# Side-chain swaps in a nanobody against a HigA antidote protein

The target is a HigA-family addiction module antidote protein from Bacteroidota.

Target sequence: MNRKIKHNTHPGELFREEIINAYGLTITEVAEMLGVTRPAISNLVNEKAGMSPMMALRIAKVFGGNAALWVRMQATYDLREAESNWENIKLKPYKQAQIA

Starting nanobody (VHH): EVQLVESGGGVVQPGGSLRLSCAASGFTISEYATYWYRQAAGIERELIASISFLGFTRYVDSVKGRFTISRDNSENTMYLQMNSLRAEDTGLYYCARVESYGSSYRVRRPEDLDYWGQGTLVTVSS

Predicted complex (target, then binder):
């Protein structure tokens, strides 16, 4: 049976490909431009760390775009990762009393 | 519901210009990468241009320098400006999007796209 799940895109992949590689920047240059450490950038682009709200603000300020969009990308990624483990969890919906 | 509607196709002479529109509904166009494909008769759809969620544009070599992709976020619409049209540009033009926050660098084949418009016909003839 073929899986129908599309690639789950980490925000670090988008940052690496659509900003860093697109502009031909180095990790060192990006770290300096964003005012963060090189390991912080390296961990993000290697998908070892998530896109934090503070990083999203920094990226949006320097490179444009919308910080909220970066945060939503991370939330979507995290949800899809959790969904791959979700199929094995069996829960019953809670039925709330009707409101009179 | 996600919908894409192409318009602006027509008949034009070689060397002429045409501007296509792709009106989006059910999503904010600036939040996704979006794509232009074209299909000549008897041929598979081919990718011709894309614009990333940050506005970074990519083109195949056959249209580079002649076609310009853009968008107007206030109208939720993507555009394809086609200049110096040639007979081989004749075909049905589609806009498309992926379901997830996909990057334009990963899309290669039509089956990589999840949402398509119905297309608008461009005919380049004398």
């Amino acid at each position: 049976m073929n899986r129908k799940i599309k690639h789950n895109t980490h925000p670090g992949e988008l940052f690496r490909e659509e900003i860093i590689n697109a502009y031909g920047l180095t990790i060192t240059e990006v770290a300096e431009m964003l005012g963060v450490t090189r390991p912080a950038i390296s961990n993000l682009v290697n998908e070892k760390a998530g896109m934090s709200p503070m990083m999203a603000l920094r990226i949006a300020k320097v490179f444009g775009g919308n910080a909220a969009l970066w945060v939503r990308m991370q939330a979507t990624y995290d949800l899809r990762e959790a969904e791959s483990n979700w199929e094995n969890i069996k829960l019953k919906p809670y039925k709330q009393a009707q409101i009179a | 519901e996600v919908q894409l509607v192409e318009s602006g196709g027509g008949v034009v002479q070689p060397g002429g210009s045409l501007r296509l529109s792709c009106a989006a509904s059910g999503f904010t166009i600036s939040e996704y990468a979006t794509y232009w494909y074209r299909q000549a008769a008897g041929i598979e759809r081919e990718l011709i241009a894309s614009i990333s969620f940050l506005g970074f544009t990519r083109y195949v070599d056959s249209v580079k320098g002649r076609f310009t992709i853009s968008r107007d976020n206030s109208e939720n619409t993507m555009y394809l400006q086609m200049n110096s049209l040639r007979a081989e540009d004749t075909g049905l033009y589609y806009c498309a999007r992926v379901e997830s926050y996909g990057s334009s660098y990963r899309v290669r084949r039509p089956e990589d796209l999840d949402y398509w418009g119905q297309g608008t016909l461009v005919t380049v003839s004398s």

The site is mostly helical. Target Leu14, Ile19, Leu69, Trp70 and Met73 form a hydrophobic patch beside an acidic stretch of Glu13, Glu17 and Glu18. Around these lie the target's Arg72, Arg80 and a loop carrying Lys6, His7 and Thr9. The nanobody meets the site with its three binding loops, CDR1, CDR2 and CDR3.

All structures and outcomes here come from computation, and none has been measured. Each variant is compared with the working design, the best one up to that point. Residues are numbered sequentially along each chain, without an antibody numbering scheme.

## CDR2 and CDR1 against the helices

Q: What happens on swapping binder phenylalanine 56 to asparagine in CDR2?

A: Predicted affinity rises sharply, and the swap is kept. The phenyl ring rests against target Ala22, whereas asparagine hydrogen-bonds to both the backbone and the side chain of target Glu18. Binder Ser52 and Leu54 also settle against Glu18. A small amide probably suits this polar edge and lets the loop sit closer.

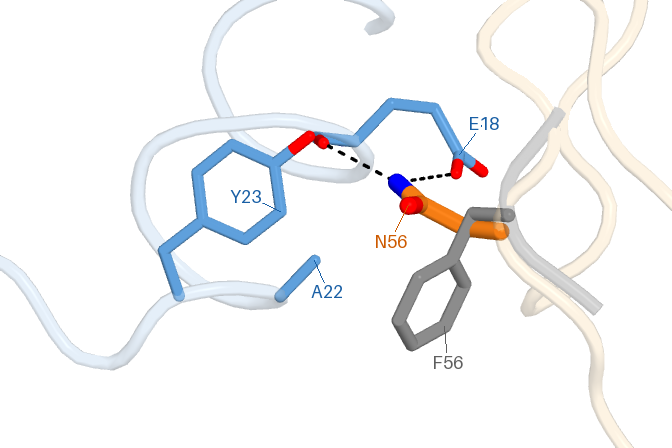
Phenylalanine 56 to asparagine, with the old side chain in gray, the new one in orange and target Glu18, Ala22 and Tyr23 in blue. The close-ups each come from a single predicted structure, whose polar contacts are dashed; the text counts only contacts that most of the models share.

Q: How does phenylalanine 53 to threonine, also in CDR2, fare?

A: Computed binding goes down steeply. The ring lies against target Leu14, Glu18, Leu69, Trp70 and Met73, while threonine only grazes the leucines. The nanobody shifts, and its Tyr101 loses a backbone hydrogen bond to target Thr9. Threonine seems too small and polar to cover the patch.

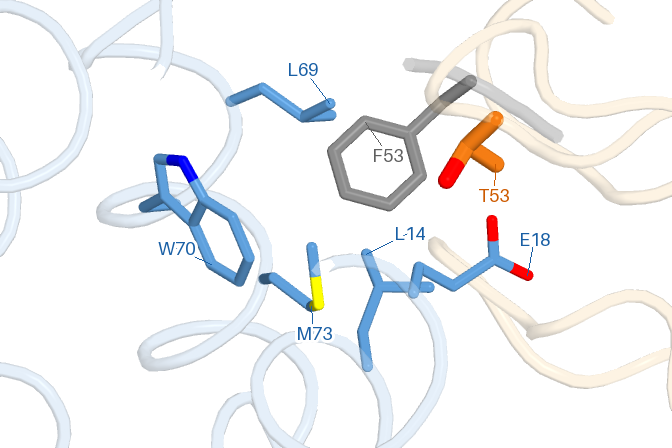
Phenylalanine 53 to threonine, with target Leu14, Glu18, Leu69, Trp70 and Met73.

Q: In CDR1, what comes of glutamate 31 to leucine?

A: The result is a large fall in predicted affinity. Glutamate forms a salt bridge with target Arg72 and leans on target Leu69, but leucine hardly reaches either. Despite the hydrophobic neighbor, pairing with the arginine's positive charge appears to be this position's main job.

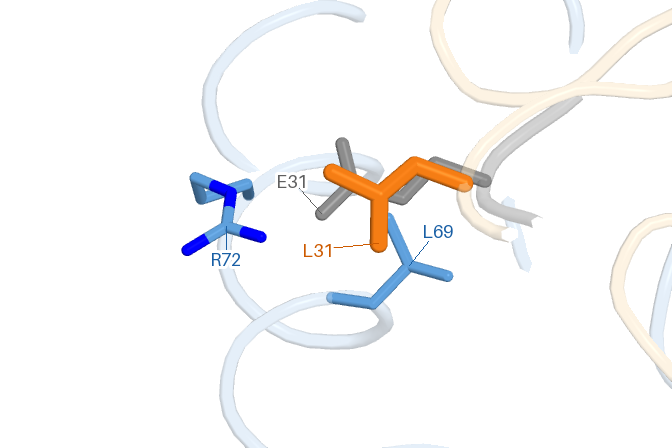
Glutamate 31 to leucine, beside target Leu69 and Arg72.

## The acidic stretch and the His7 loop

Q: What does arginine 106 to lysine do in CDR3?

A: Predicted affinity falls. Arginine combines a salt bridge to target Glu13 with a hydrogen bond to target His7. Lysine leaves His7 and pairs with Glu13 and Glu17, while binder Ser103 loses its hydrogen bond to target Glu18. Since the charge is unchanged, arginine's broad, flat tip may simply fit these surroundings better.

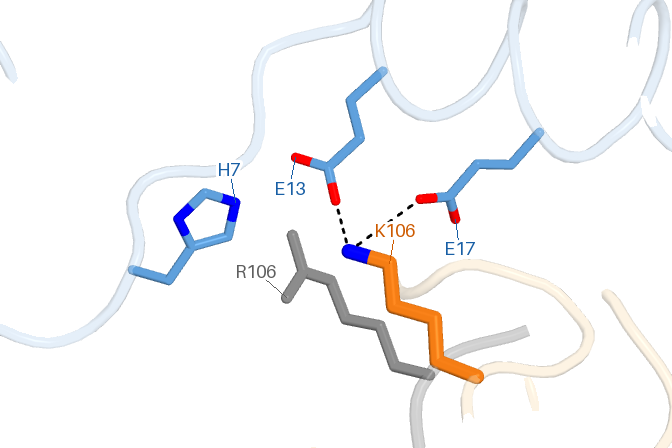
Arginine 106 to lysine, with target His7, Glu13 and Glu17.

Q: What if CDR3 takes arginine 106 to lysine together with glycine 102 to methionine and aspartate 114 to asparagine?

A: Computed binding stays about level, and the working design is unchanged. Lysine holds the salt bridge to target Glu13 without the bond to His7. Methionine only brushes target Thr9 and Leu14, as asparagine does target Lys4. The added swaps may offset the cost of lysine, though these faint contacts do not show how.

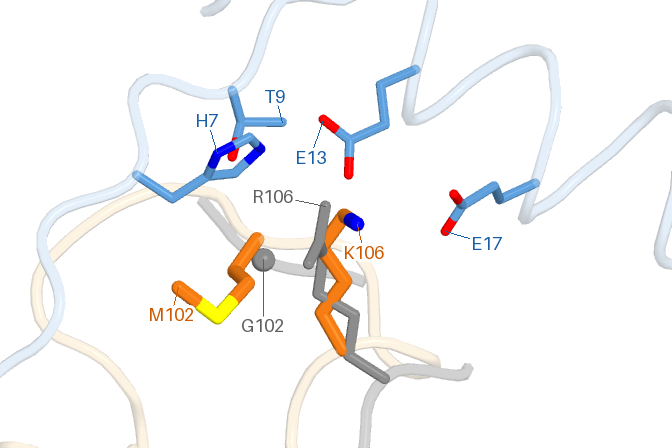
Arginine 106 to lysine and glycine 102 to methionine, with target His7, Thr9, Glu13 and Glu17.

Q: How does the binder respond to serine 52 to glycine and asparagine 56 to glutamine in CDR2, plus tyrosine 105 to threonine in CDR3?

A: Its predicted affinity falls a long way. Binder positions 52 and 56 give up their hydrogen bonds to target Glu18, with the longer glutamine reaching Ala22 and Tyr23 instead. Threonine hydrogen-bonds to target Glu17, where tyrosine had rested. A looser hold on Glu18 is a plausible cause, but no single swap can be blamed.

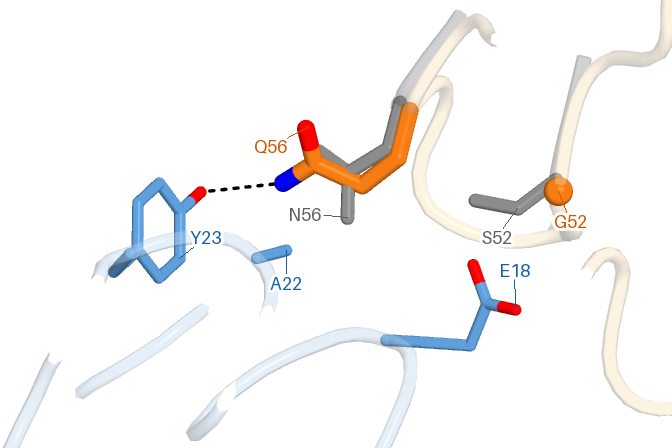
Asparagine 56 to glutamine and serine 52 to glycine, near target Glu18, Ala22 and Tyr23.

Q: What follows from glycine 102 to tyrosine in CDR3?

A: Computed binding goes up, and tyrosine joins Asn56 in the working design. Glycine makes only glancing contact with target Leu14, whereas tyrosine lies against target His7 and hydrogen-bonds to its backbone. Binder Ser100 also gains a hydrogen bond to target Arg80. The benefit could come from these contacts or from replacing a flexible glycine in the loop.

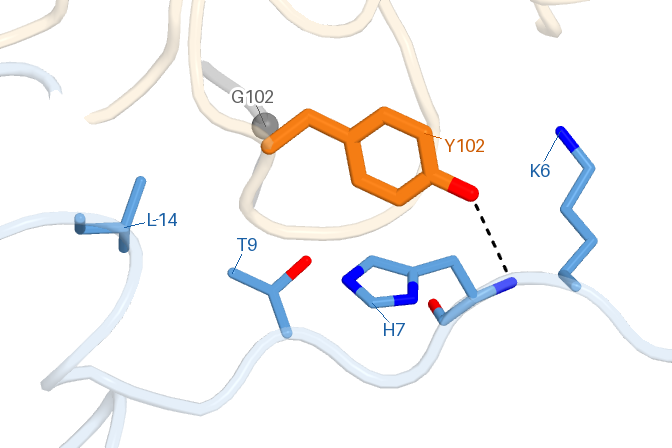
Glycine 102 to tyrosine, with target Lys6, His7, Thr9 and Leu14.

## The hydrophobic patch

Q: What is the effect of phenylalanine 53 to methionine in CDR2, with tyrosine 101 to leucine and serine 104 to histidine in CDR3?

A: Predicted affinity falls heavily. Methionine retains target Leu14, Leu69 and Met73 but misses Glu18 and Trp70. Leucine loses the tyrosine's packing against target Leu69, Met73 and Thr76, along with hydrogen bonds to Thr9 and Arg72. Histidine drops the serine's bonds to target Glu18, and the whole nanobody shifts. Removing both rings probably matters, although the swaps cannot be separated here.

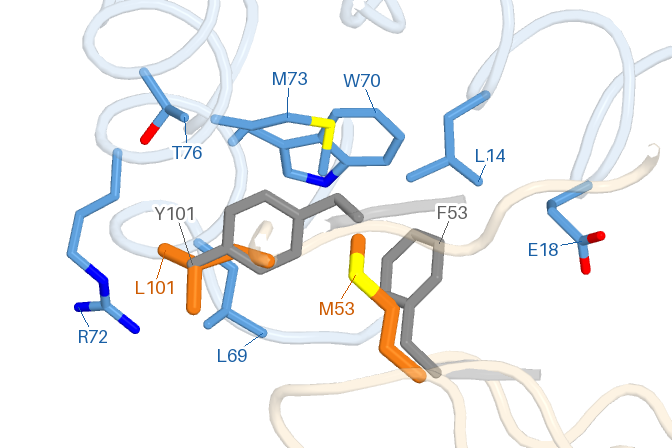
Phenylalanine 53 to methionine and tyrosine 101 to leucine, among target residues including Leu69, Trp70, Arg72 and Met73.

Q: And binder phenylalanine 53 to leucine, by itself?

A: Computed binding goes down by a wide margin. Leucine merely skims target Leu14, Leu69 and Met73, and the ring's contacts with Glu18 and Trp70 disappear. Hydrophobicity alone seems insufficient, as a short, branched side chain cannot span the surface that a flat ring covers.

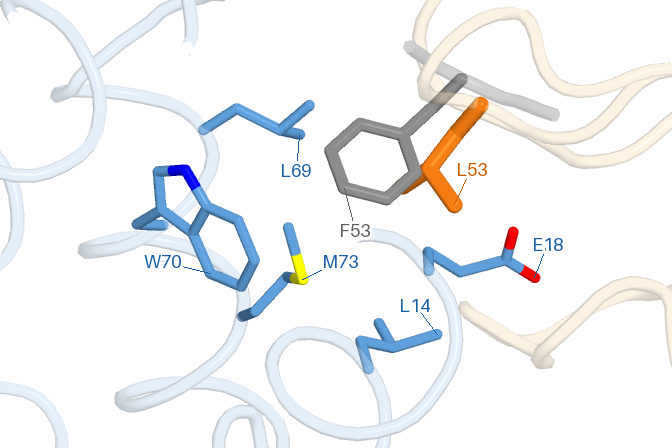
Phenylalanine 53 to leucine, facing target Leu14, Glu18, Leu69, Trp70 and Met73.

Q: What about binder phenylalanine 53 to glycine?

A: Predicted affinity falls drastically, and the nanobody can no longer be placed reliably on the target. There are therefore no new contacts to read. Glycine has no side chain to offer the patch, so the result fits an anchoring role for the ring.

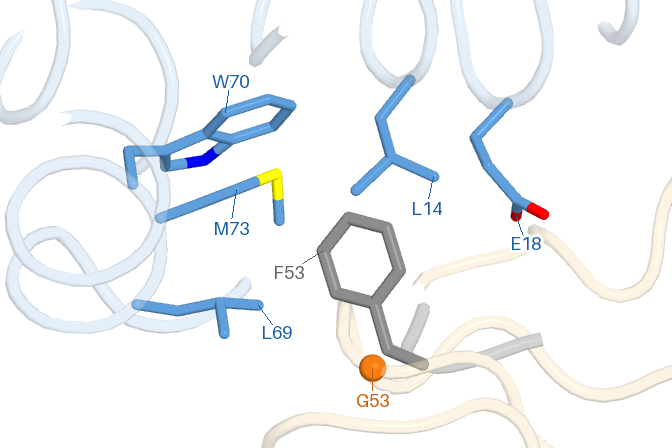
Phenylalanine 53 to glycine, shown with target Leu14, Glu18, Leu69, Trp70 and Met73.

## Along CDR3 and across to CDR2

Q: What does serine 104 to asparagine change in CDR3?

A: Computed binding is essentially unchanged, so serine stays. The backbone hydrogen bond to target Glu18 survives while the side-chain bond is lost, and binder Asn56 picks up a bond to the same glutamate. The serine hydroxyl looks dispensable.

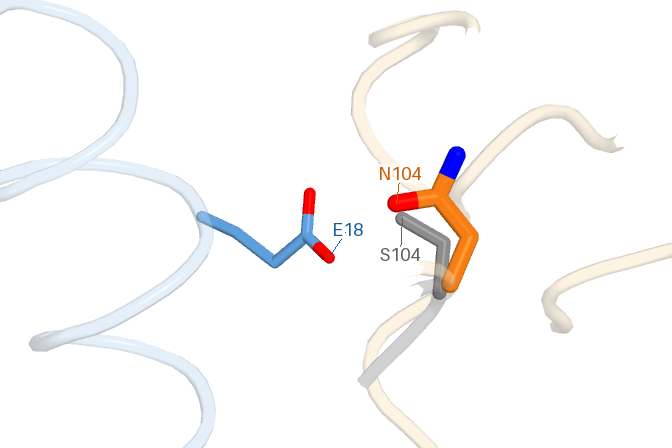
Serine 104 to asparagine, next to target Glu18.

Q: How do tyrosine 102 to phenylalanine, aspartate 112 to alanine and aspartate 114 to glutamate fare together in CDR3?

A: Predicted affinity falls. Lacking the hydroxyl, phenylalanine makes no bond to the backbone of target His7 and sits only loosely nearby. Alanine loses a faint contact with target Lys6, and glutamate fails to keep the salt bridge that binder Asp114 makes to that lysine. Any of these changes could contribute.

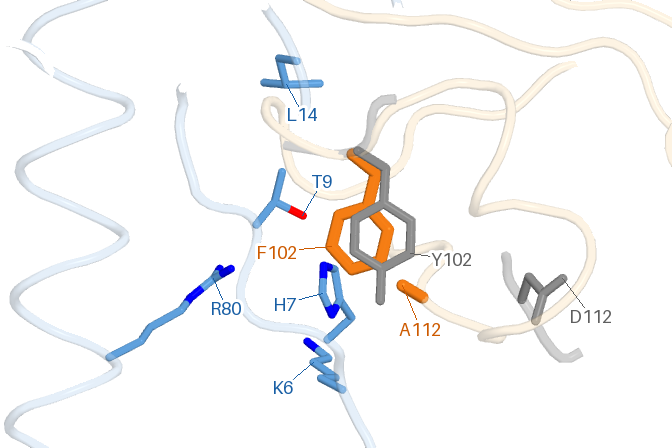
Tyrosine 102 to phenylalanine and aspartate 112 to alanine, with target Lys6, His7, Thr9, Leu14 and Arg80.

Q: What if serine 52 to tyrosine in CDR2 accompanies tyrosine 102 to serine and arginine 106 to asparagine in CDR3?

A: Computed binding goes down sharply, with no trustworthy model of the complex. In the working design, binder Ser52 bonds to target Glu18, binder Tyr102 to target His7, and binder Arg106 to target His7 and Glu13. Crowding at position 52 or the lost charge at 106 might be responsible, but neither is isolated.

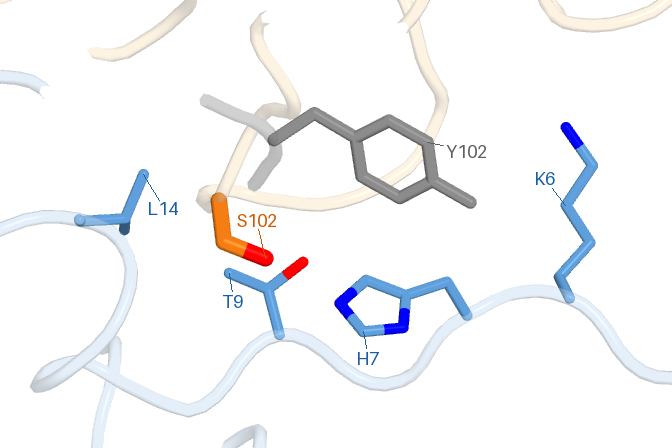
Tyrosine 102 to serine, with the variant laid onto the earlier design's pose beside target Lys6, His7, Thr9 and Leu14.

Q: What does binder tyrosine 102 to serine do alone?

A: Predicted affinity holds roughly steady, and tyrosine remains in the working design. Serine lightly touches target Thr9 and Leu14 and gives up the contacts with His7. Hydrogen bonds from binder Ser100 to target Arg80 and from binder Arg106 to target His7 also vanish. These losses do not explain a level result, which suggests that tyrosine's edge over glycine does not depend on its ring.

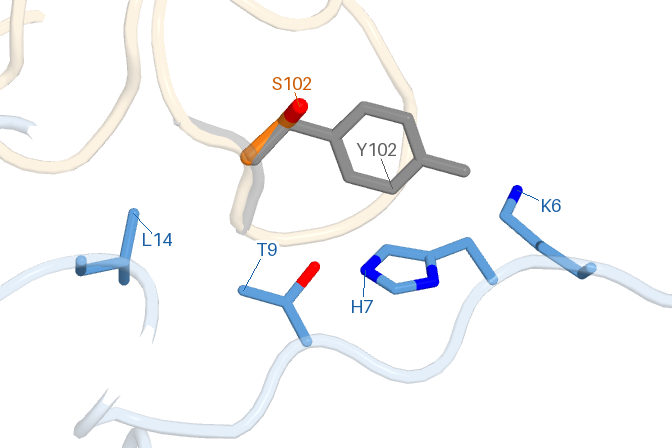
Tyrosine 102 to serine, near target Lys6, His7, Thr9 and Leu14.

Q: One step along CDR3, how does serine 103 to tyrosine turn out?

A: It brings a steep fall in predicted affinity. Serine hydrogen-bonds to target Glu18, whereas tyrosine lies against target Leu14. Neighboring binder Ser104 loses its bonds to Glu18 as well. The bulky ring probably disturbs the loop's close fit around that glutamate.

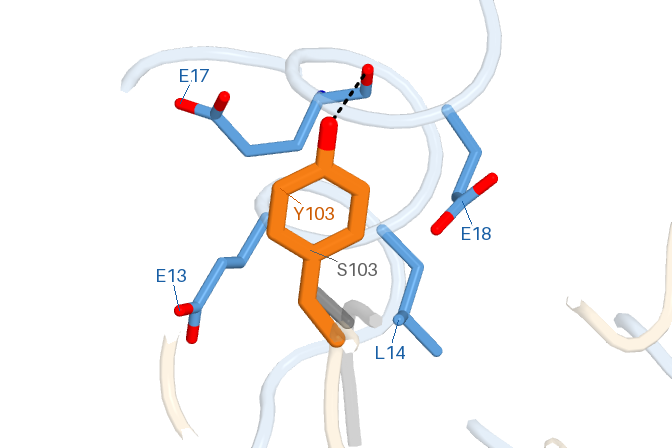
Serine 103 to tyrosine, with target Glu13, Leu14, Glu17 and Glu18.

Q: What results from phenylalanine 53 to leucine and asparagine 56 to tryptophan in CDR2, with tyrosine 101 to asparagine in CDR3?

A: Computed binding goes down greatly, and the nanobody's placement becomes uncertain. The swaps remove the rings covering target Leu69 and Met73, as well as the amide bonded to the backbone of target Glu18. Leucine at binder position 53 is already costly alone, so what the other swaps add is unknown.

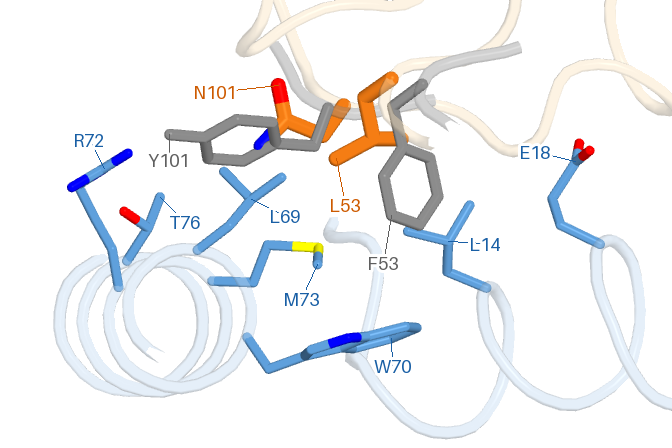
Phenylalanine 53 to leucine and tyrosine 101 to asparagine, among target residues including Leu69, Trp70, Met73 and Thr76.

## CDR3 near target Arg80 and Lys6

Q: What happens with serine 100 to aspartate, serine 104 to proline and tyrosine 105 to serine, all in CDR3?

A: Predicted affinity rises, and all three swaps are carried forward. Aspartate replaces a hydrogen bond to target Arg80 with a salt bridge and close packing. Proline gives up the bonds to target Glu18, while binder Ser52, Asn56 and Ser103 gain contacts there. The new Ser105 hydrogen-bonds to target Glu17, where the ring had leaned. Charge pairing and a stiffer loop may both help, but the gain belongs to the set.

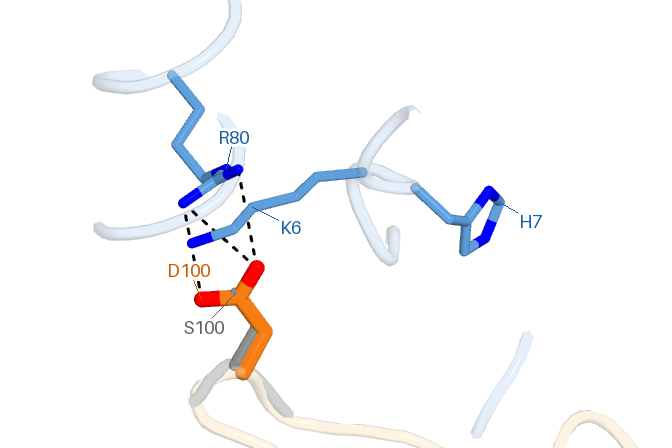
Serine 100 to aspartate, with target Lys6, His7 and Arg80.

Q: In the same loop, what comes of aspartate 100 to arginine, serine 103 to glycine and proline 104 to serine?

A: Computed binding goes down a long way. Arginine puts a positive charge beside target Arg80 in place of the salt bridge. Glycine loses the serine's snug contact with target Glu17 and Glu18, including the hydrogen bond, although binder Ser104 regains a backbone bond to Glu18. Repulsion and a floppier loop are likely contributors, in unknown shares.

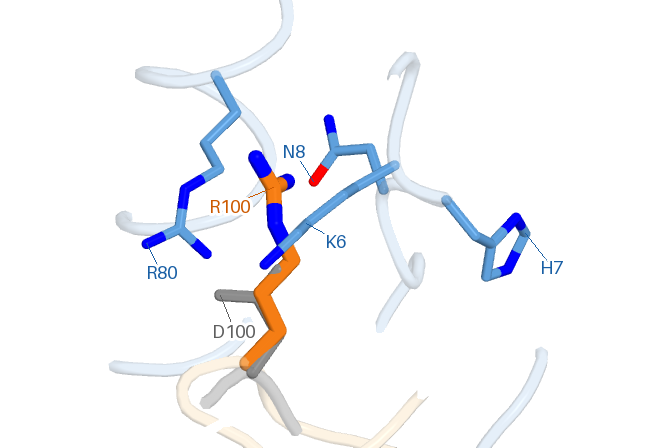
Aspartate 100 to arginine, with target Lys6, His7, Asn8 and Arg80.

Q: How does aspartate 112 to tyrosine in CDR3 fare?

A: Predicted affinity falls sharply. Aspartate has no lasting contact with the target, while tyrosine rests against target Lys6. Elsewhere, binder Ser52 and Phe53 ease away from target Glu18, and binder Tyr101 from target Thr76. The local contacts do not explain so large a loss. Aspartate may support the loop's shape or complement the positive charge nearby.

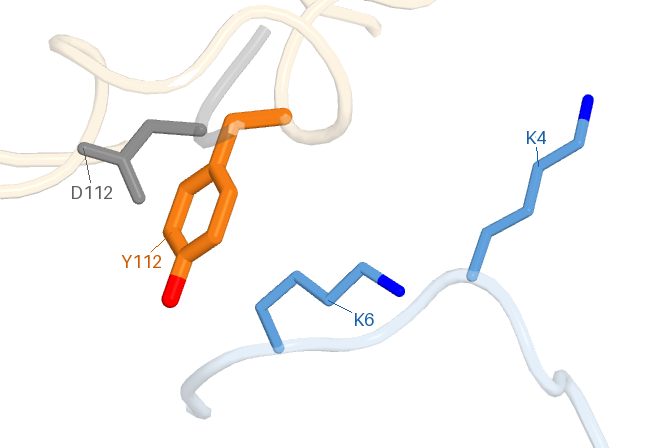
Aspartate 112 to tyrosine, beside target Lys4 and Lys6.

## The whole interface

The best design overall carries phenylalanine 56 to asparagine, serine 100 to aspartate, glycine 102 to tyrosine, serine 104 to proline and tyrosine 105 to serine. Its predicted affinity is far above that of the starting nanobody, and its interface is modelled with confidence.

Final design: EVQLVESGGGVVQPGGSLRLSCAASGFTISEYATYWYRQAAGIERELIASISFLGNTRYVDSVKGRFTISRDNSENTMYLQMNSLRAEDTGLYYCARVEDYYSPSRVRRPEDLDYWGQGTLVTVSS

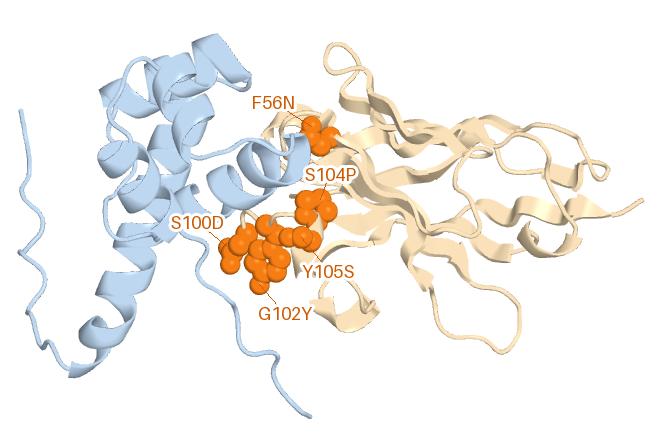
The final complex, with the target in pale blue, the binder in pale orange and side chains that differ from the start as orange spheres.

The predictions favor an aromatic core. Binder Phe53 spans target Leu14, Leu69, Trp70 and Met73, and every variant replacing it fares far worse. Binder Tyr101 covers the adjoining surface out to target Thr76, though it is changed only alongside other residues.

Around target Glu17 and Glu18, they favor small hydrogen-bonding side chains. The evidence is clearest for binder Asn56 and Ser103, with Ser52 and Ser105 fitting the pattern. Opposite charges complete the interface: binder Glu31 and Asp100 meet target Arg72 and Arg80, and binder Arg106 and the unvaried Arg58 meet target Glu13 and Glu18. There is more freedom at binder position 102, where serine does about as well as tyrosine, and at 104, which accepts serine, asparagine or, in combination, proline.

On the binder, the predictions argue against shrinking Phe53, putting bulky rings at 56, 103 or 112, removing the acid at 31, and trading Arg106 for lysine alone. A positive charge facing target Arg80 is probably also best avoided.